# Mutating an antibody against a RelE/StbE toxin

A lone tryptophan marks the binding site on our target, a bacterial addiction module toxin of the RelE/StbE family. It sits on a strand, beside helices carrying both charged and oily side chains.

Target sequence: MHVKWTSKARRDLYSVDGYISQDNPTAAAETVLKIIAAVESLSQHAEMGRPGRVPDTRELVIPGLPFIVPYRISSSTIVILRVYHTSRKWPDQL

Starting antibody Fv: VH: QVQLVQSGAEVKKPGASVKVSCKAFGYISDLSAIHWVRQAPGQGLEWVGWIKLINGKTNYAQKFQGRVTMTRDTSISTAYMELSRLRSDDTAVYYCARSDILAYTLDIWGQGTMVTVSS VL: DIQMTQSPSSVSASVGDRVTIACRASESISNYLNWYQQRPGKAPQLLIYAASNLQSGVPSRFSGSGSGTDFTLTINSLQPEDFATYYCQQAYKTPLTFGGGTKLEIK

Structure prediction before any mutation:
Amino acid sequence: MHVKWTSKARRDLYSVDGYISQDNPTAAAETVLKIIAAVESLSQHAEMGRPGRVPDTRELVIPGLPFIVPYRISSSTIVILRVYHTSRKWPDQL
Amino acid sequence: QVQLVQSGAEVKKPGASVKVSCKAFGYISDLSAIHWVRQAPGQGLEWVGWIKLINGKTNYAQKFQGRVTMTRDTSISTAYMELSRLRSDDTAVYYCARSDILAYTLDIWGQGTMVTVSS
Amino acid sequence: DIQMTQSPSSVSASVGDRVTIACRASESISNYLNWYQQRPGKAPQLLIYAASNLQSGVPSRFSGSGSGTDFTLTINSLQPEDFATYYCQQAYKTPLTFGGGTKLEIK
């Protein structure tokens, strides 16, 4: 299966990078790379995430980091919808 | 605004190697990939590969595997492509181009570097 | 690998004409398709990404449509600067592949 990132998900990830980089650019890069690697594992294990709070979505909890990644499985493609910090308010729609 | 500026034209004999540079001017995020795309005279565009700026990881098209090496030096905002064991059919303009590492849209291109391989 | 087929390979048109260029992928690529313009002696420039989104600075006379395997680029009211070669490119998976190009020439 192929992993694809929506524009919203890419912007979320760039916001994570920008926020952390203000204080620690090395930690920002490491955090972003860990999120990407965890998400890429879905290509082998698409069902690894838990059922999402939005219908027809799943959520990948990022090991060791305060991030959750909502995604959808569509045909042979895994579509990454958002990247949320666990302490932030989630919108009603993804 | 970001610009990609490439090294000058090269003339090589078969069997030699060429190393082309691509320097970024302006801000370029380390969440970028630098792609290399070539165009033989009068022909279309052919993807050679990419390098991720954040960690230097590469992905090469199968036909170049074993002959191409892509590197980057983040301290001078420069990416490199080296192609070895040159053949006459490697004669082309070589472009560098930028995308983010999560999508394959080439939104910024260098001016191109002509590499001529002749006996 | 995903093969990209463009048609026509060339087209002659006049300033003010409407031109449509087709691009077909050998397998579904969803909307992961980009269009580039290449003027003679210049590098390609991004026109359209994700099948239908205009890149910043691209005139509104350019539009793209399609999804799956069949895509089109449309140029309304051709201008002198639009005479160039156009390439589609699939952005779905590596290796990245381009269509063979469509050369748009002045009639």

All structures and binding effects here are computed, so treat them as informed guesses, not measurements. Numbering is sequential along each chain and follows no antibody scheme. Each design is built on and compared with the best so far, called the reference.

## Heavy I54P

If we introduce heavy I54P, should we expect the binder to improve?

Prediction: No, expect a steep decline. In CDR-H2, the isoleucine rests against target A29 and L33. The mutant cannot be placed reliably, perhaps because proline shortens that nonpolar reach and constrains the loop.

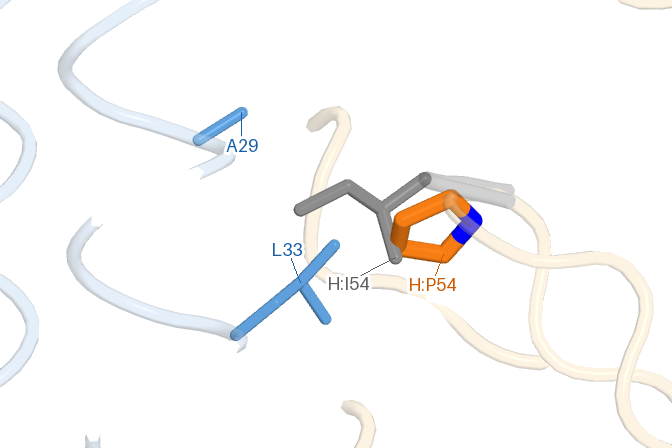
Heavy I54P, with the old side chain gray, the new one orange, and target A29 and L33 blue. In every panel, a dashed line is a polar contact in that particular model; only those that persist from model to model count as bonds in the text.

## Heavy D100E

Is heavy D100E enhancing, neutral or detrimental for affinity?

Prediction: Strongly detrimental. This CDR-H3 aspartate forms a salt bridge with target R10 and a hydrogen bond with target Y14. Glutamate keeps the charge but yields no dependable complex, suggesting that length matters too.

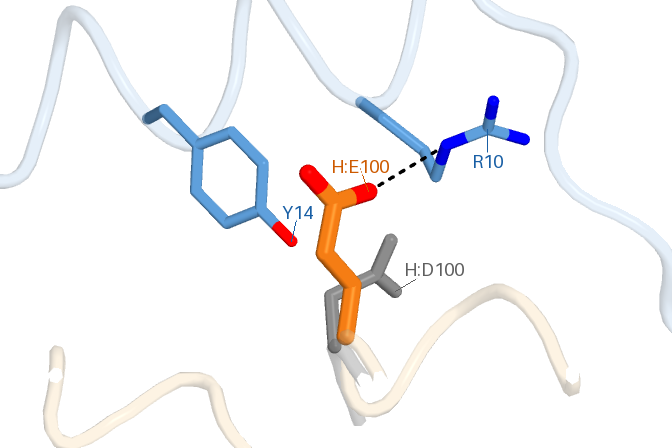
Heavy D100E beside target R10 and Y14.

## Heavy L102K and light A91S

How does heavy L102K with light A91S fare against the reference?

Prediction: Far worse. Heavy L102 nestles among target W5, R10 and I36, while light A91 makes a backbone hydrogen bond to target K4. The new arrangement is uncertain. Lysine plausibly dislikes an oily spot beside an arginine, but neither mutation is tested alone.

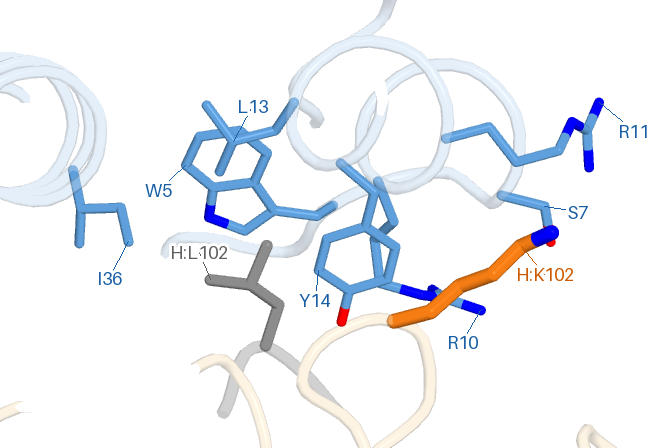
Heavy L102K laid onto the reference pose, near target W5, R10 and I36.

## Heavy A103S

After heavy A103S, does the antibody attach better?

Prediction: No, much less well. The CDR-H3 alanine lies against target R10. Adding just a hydroxyl leaves no convincing binding geometry, an effect the contacts do not explain.

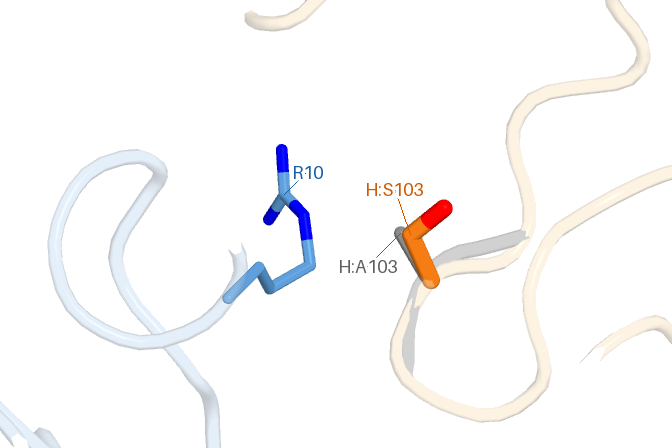
Heavy A103S next to target R10.

## Heavy Y104N

Does heavy Y104N make the binder less effective?

Prediction: Yes, far less effective. The tyrosine only grazes target K4, yet with asparagine the antibody's placement becomes unclear. The ring might support CDR-H3 itself, though the contacts cannot show that.

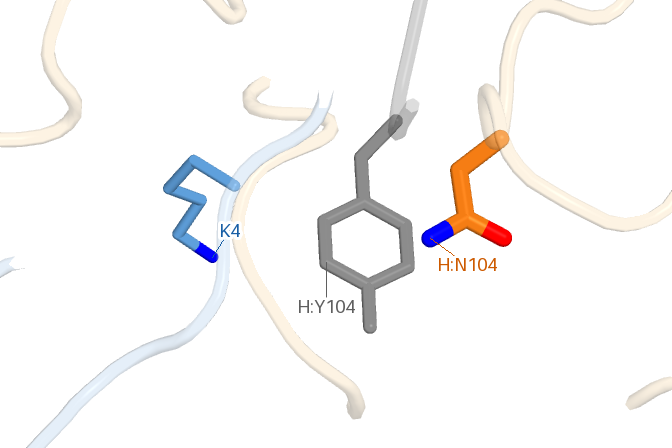
Heavy Y104N near target K4.

## Light K93E

Does light K93E improve binding, or is it a liability?

Prediction: It improves binding. The CDR-L3 lysine touches target H2, and glutamate keeps that contact while adding a hydrogen bond. An acid may also suit a strand bearing the positive target K4. This design becomes the reference.

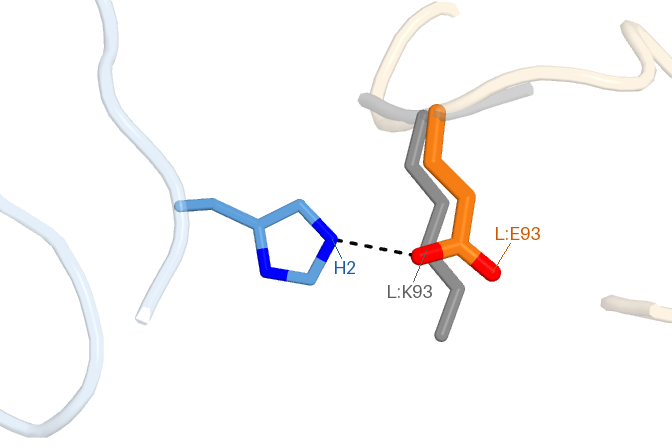
Light K93E with target H2.

## Heavy I54W and light Y32E

Should we expect an improvement from heavy I54W plus light Y32E?

Prediction: No, expect a large decline. Heavy I54 meets target A29 and L33, and light Y32 in CDR-L1 leans on target K4. The mutant has no trustworthy fit, which could reflect tryptophan's bulk, the missing tyrosine ring or both.

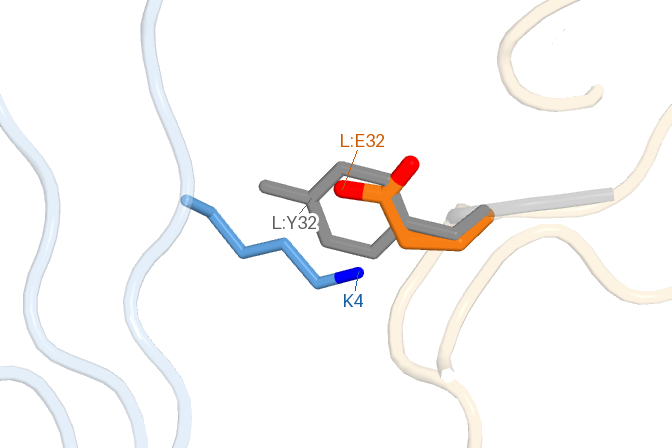
Light Y32E laid onto the reference pose, beside target K4.

## Heavy D100E on the light K93E reference

With light E93 in place, is heavy D100E enhancing, neutral or detrimental?

Prediction: Strongly detrimental again. Aspartate still links target R10 and Y14, and glutamate again leaves the complex unresolved. The light chain mutation apparently does not compensate for the extra methylene.

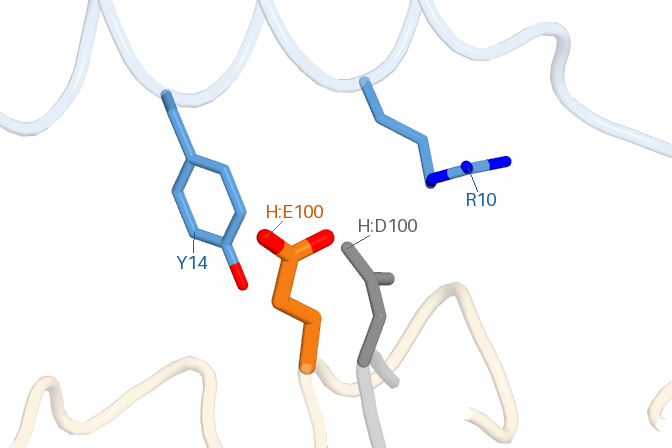
Heavy D100E with target R10 and Y14.

## Light Y92E

How does light Y92E compare with the reference?

Prediction: It fares much worse. This CDR-L3 tyrosine covers target H2 and K4, hydrogen bonding to target T77 and, through the backbone, to K4. Glutamate gives no credible pose, so charge seems a poor substitute for the ring.

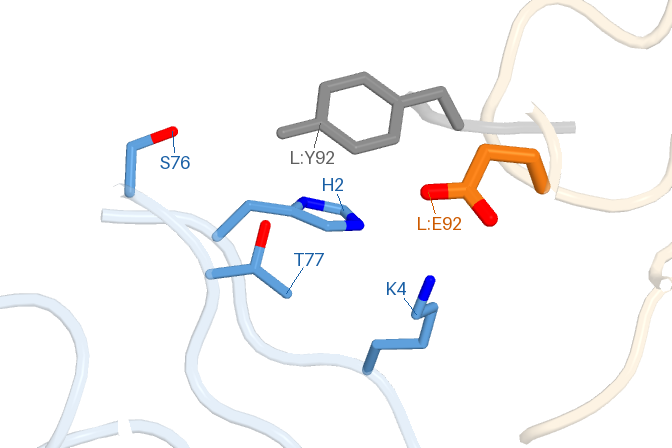
Light Y92E among target H2, K4, S76 and T77.

## Heavy D30N and L31I

Does the antibody attach better after heavy D30N and L31I?

Prediction: No, less well. In CDR-H1, asparagine replaces a like-charge encounter with target D17 by a hydrogen bond. Heavy residue 31 keeps target Y14 but trades D17 for L13 and V32, and heavy I101 gains contact with target I36. These changes look helpful and do not explain the decline.

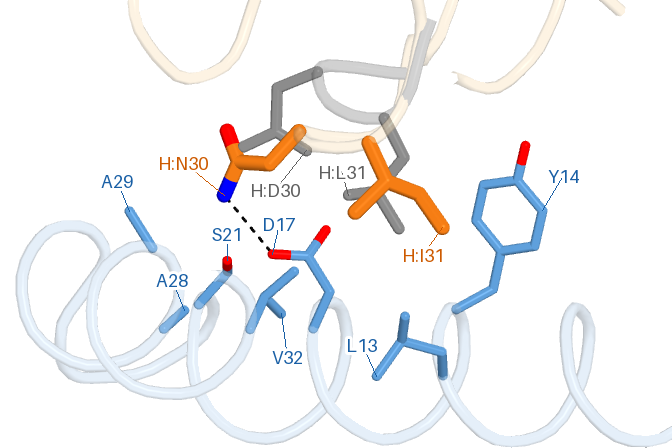
Heavy D30N and L31I near target L13, Y14, D17 and V32.

## Heavy L31G

Does heavy L31G render the binder less effective?

Prediction: Yes, by a wide margin. Leucine lies against target Y14 and D17. Glycine removes that side chain and may loosen CDR-H1, which could be why no clear binding mode emerges.

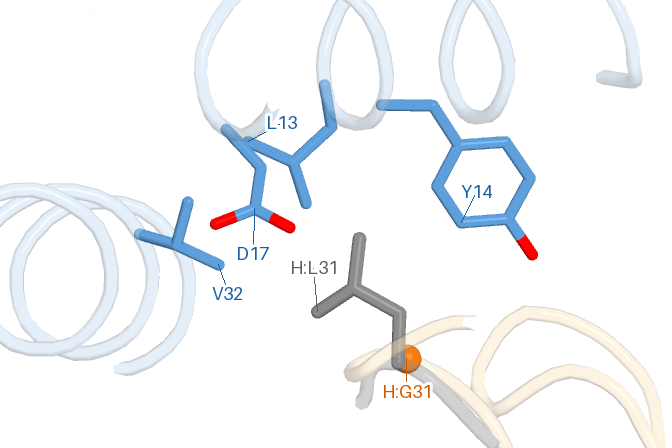
Heavy L31G laid onto the reference pose, with target L13, Y14, D17 and V32.

## Heavy L31Q and light Y92F

Is heavy L31Q with light Y92F an improvement or a liability?

Prediction: A serious liability. Glutamine puts a polar group where leucine meets target Y14, and phenylalanine lacks tyrosine's hydroxyl, the likely partner of target T77. The resulting pose is unreliable, and the two effects cannot be separated.

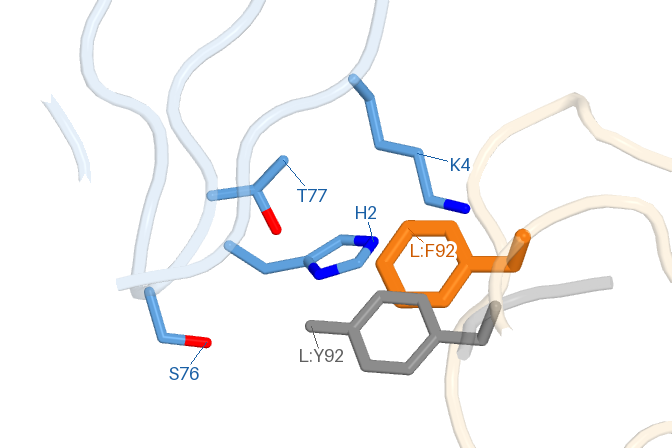
Light Y92F among target H2, K4, S76 and T77.

## Heavy D100T

If we introduce heavy D100T, should binding improve?

Prediction: No, expect a sharp drop. Neutral threonine cannot reproduce aspartate's salt bridge to target R10, and the antibody finds no settled position. Together with the glutamate result, this suggests that both charge and reach matter.

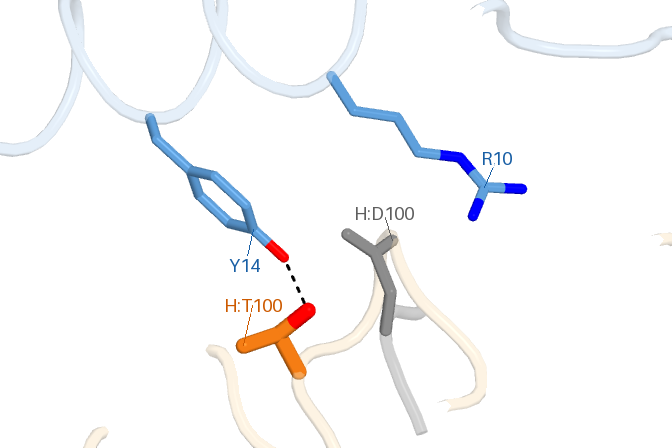
Heavy D100T beside target R10 and Y14.

## Heavy A103D and light Y92W

Are heavy A103D and light Y92W together enhancing, neutral or detrimental?

Prediction: Enhancing. Heavy D103 presses against target R10, which alanine only brushes in the reference, and their opposite charges may help. Light W92 keeps tyrosine's packing on target H2 and K4 and the backbone bond, while exchanging the hydrogen bond to target T77 for one to H2.

Elsewhere, heavy L102 loses contact with target I36, and light A91 loses its backbone bond to target K4. Neither mutation can take sole credit, and both enter the reference.

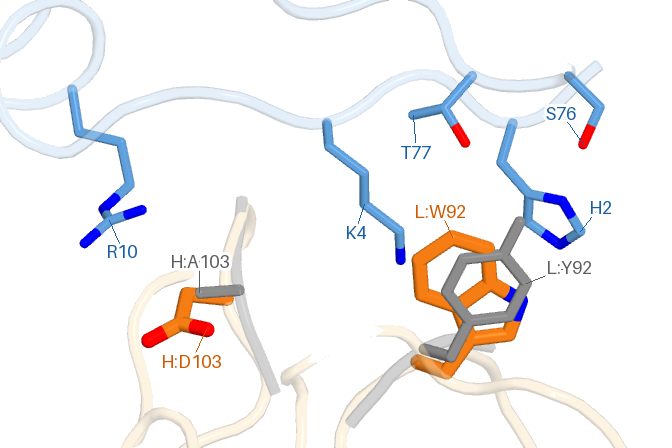
Light Y92W and heavy A103D with target H2, K4, R10 and T77.

## Heavy I54K and D100M

How does the design with heavy I54K and D100M fare?

Prediction: Far worse. Lysine brings a charge to where isoleucine meets the nonpolar target A29, V32 and L33. Methionine removes the carboxylate that engages target R10 and Y14. Either could account for the lack of a well-defined complex.

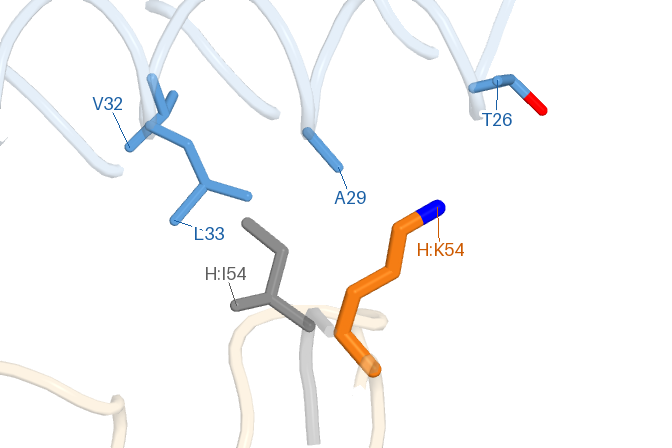
Heavy I54K near target T26, A29, V32 and L33.

## Light Y32R and A91T

After light Y32R and A91T, does the antibody attach better?

Prediction: No, much less well. Arginine contacts target K4 as tyrosine does, and threonine, like alanine, scarcely reaches it. Heavy D103 even gains a salt bridge to target R10. Repulsion between light R32 and target K4 is possible, but the contacts alone do not explain the loss.

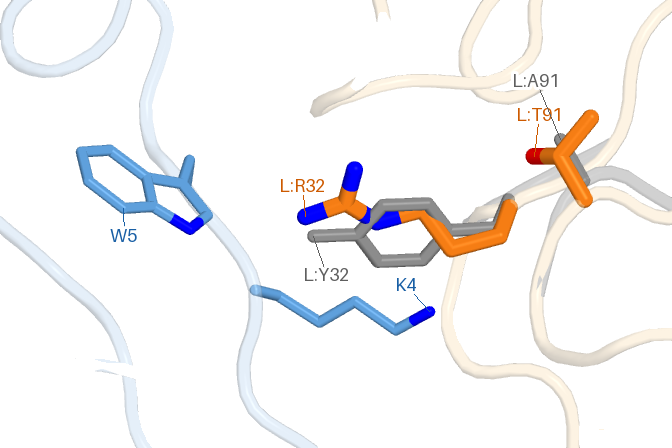
Light Y32R and A91T beside target K4 and W5.

## Heavy D30R

Does heavy D30R make the binder less effective?

Prediction: No, more effective. Aspartate sits near the similarly negative target D17, whereas arginine forms a salt bridge with it. The longer side chain also hydrogen bonds to target S21 and the backbone of P25, and rests on target A29. Charge and reach probably both contribute, and the mutation joins the reference.

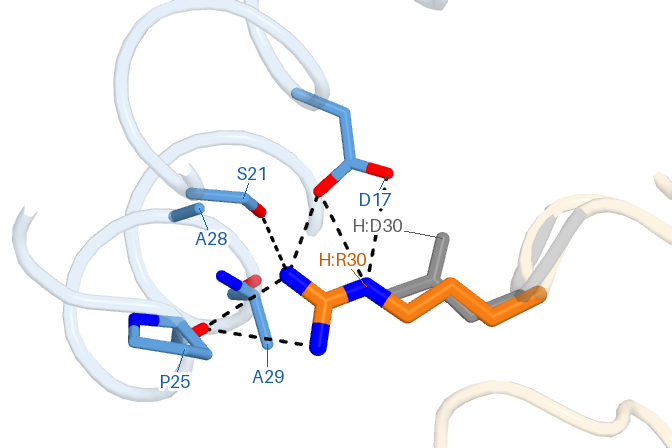
Heavy D30R with target D17, S21, P25 and A29.

## Heavy L102W

Does heavy L102W improve binding, or is it a liability?

Prediction: It is a major liability. In this reference, leucine touches target W5, R10 and, once again, I36. Tryptophan trades I36 for target L13 and Y14, while the salt bridge to target R10 passes from heavy D100 to heavy D103. The large ring appears to disturb the arrangement around that arginine.

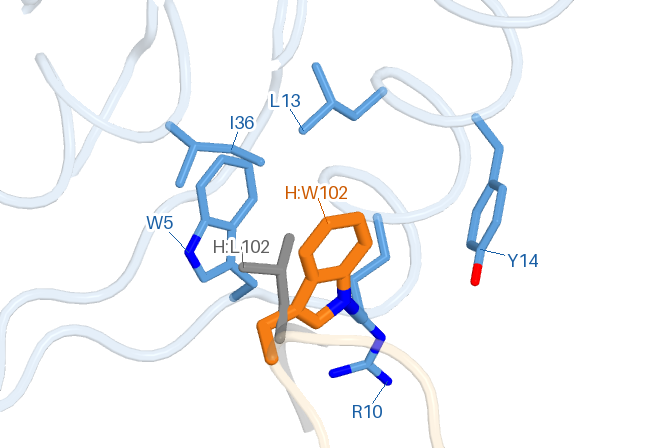
Heavy L102W among target W5, R10, L13, Y14 and I36.

## What this target wants

The best design carries heavy D30R and A103D with light Y92W and K93E. It is predicted to bind far better than the start, with a confidently modelled interface.

Final sequence: VH: QVQLVQSGAEVKKPGASVKVSCKAFGYISRLSAIHWVRQAPGQGLEWVGWIKLINGKTNYAQKFQGRVTMTRDTSISTAYMELSRLRSDDTAVYYCARSDILDYTLDIWGQGTMVTVSS VL: DIQMTQSPSSVSASVGDRVTIACRASESISNYLNWYQQRPGKAPQLLIYAASNLQSGVPSRFSGSGSGTDFTLTINSLQPEDFATYYCQQAWETPLTFGGGTKLEIK

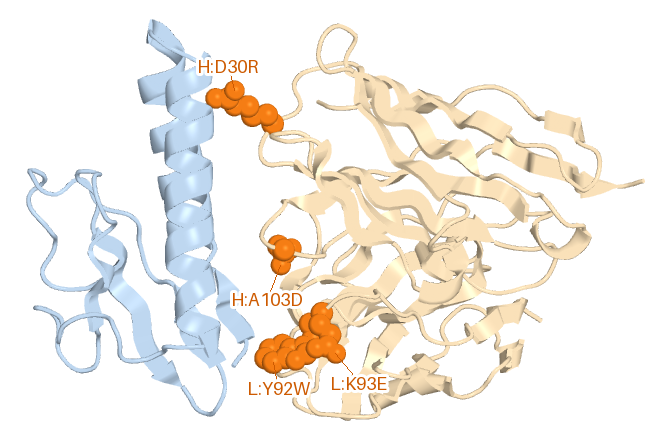
The final complex, with the target pale blue, the binder pale orange and the mutated side chains as orange spheres.

Around target R10, the predictions favor aspartate at heavy 100, where neither glutamate nor threonine substitutes, and a medium-sized hydrophobe, leucine, at heavy 102. At heavy 103, aspartate does well as part of a pair, while serine alone does poorly.

Along the target's helices, they favor arginine at heavy 30 opposite target D17, with leucine at heavy 31 and isoleucine at heavy 54 covering the nonpolar surface. At target H2 and K4, they favor aromatic rings at light 32 and 92 and glutamate at light 93, although the evidence at light 32 comes only from paired mutations.

They argue against putting proline or glycine in place of the helix-facing hydrophobes, enlarging heavy 102 to tryptophan, or swapping the rings at light 92 and heavy 104 for smaller polar side chains. Add charge where an opposite charge is within reach, and keep the packing around it intact.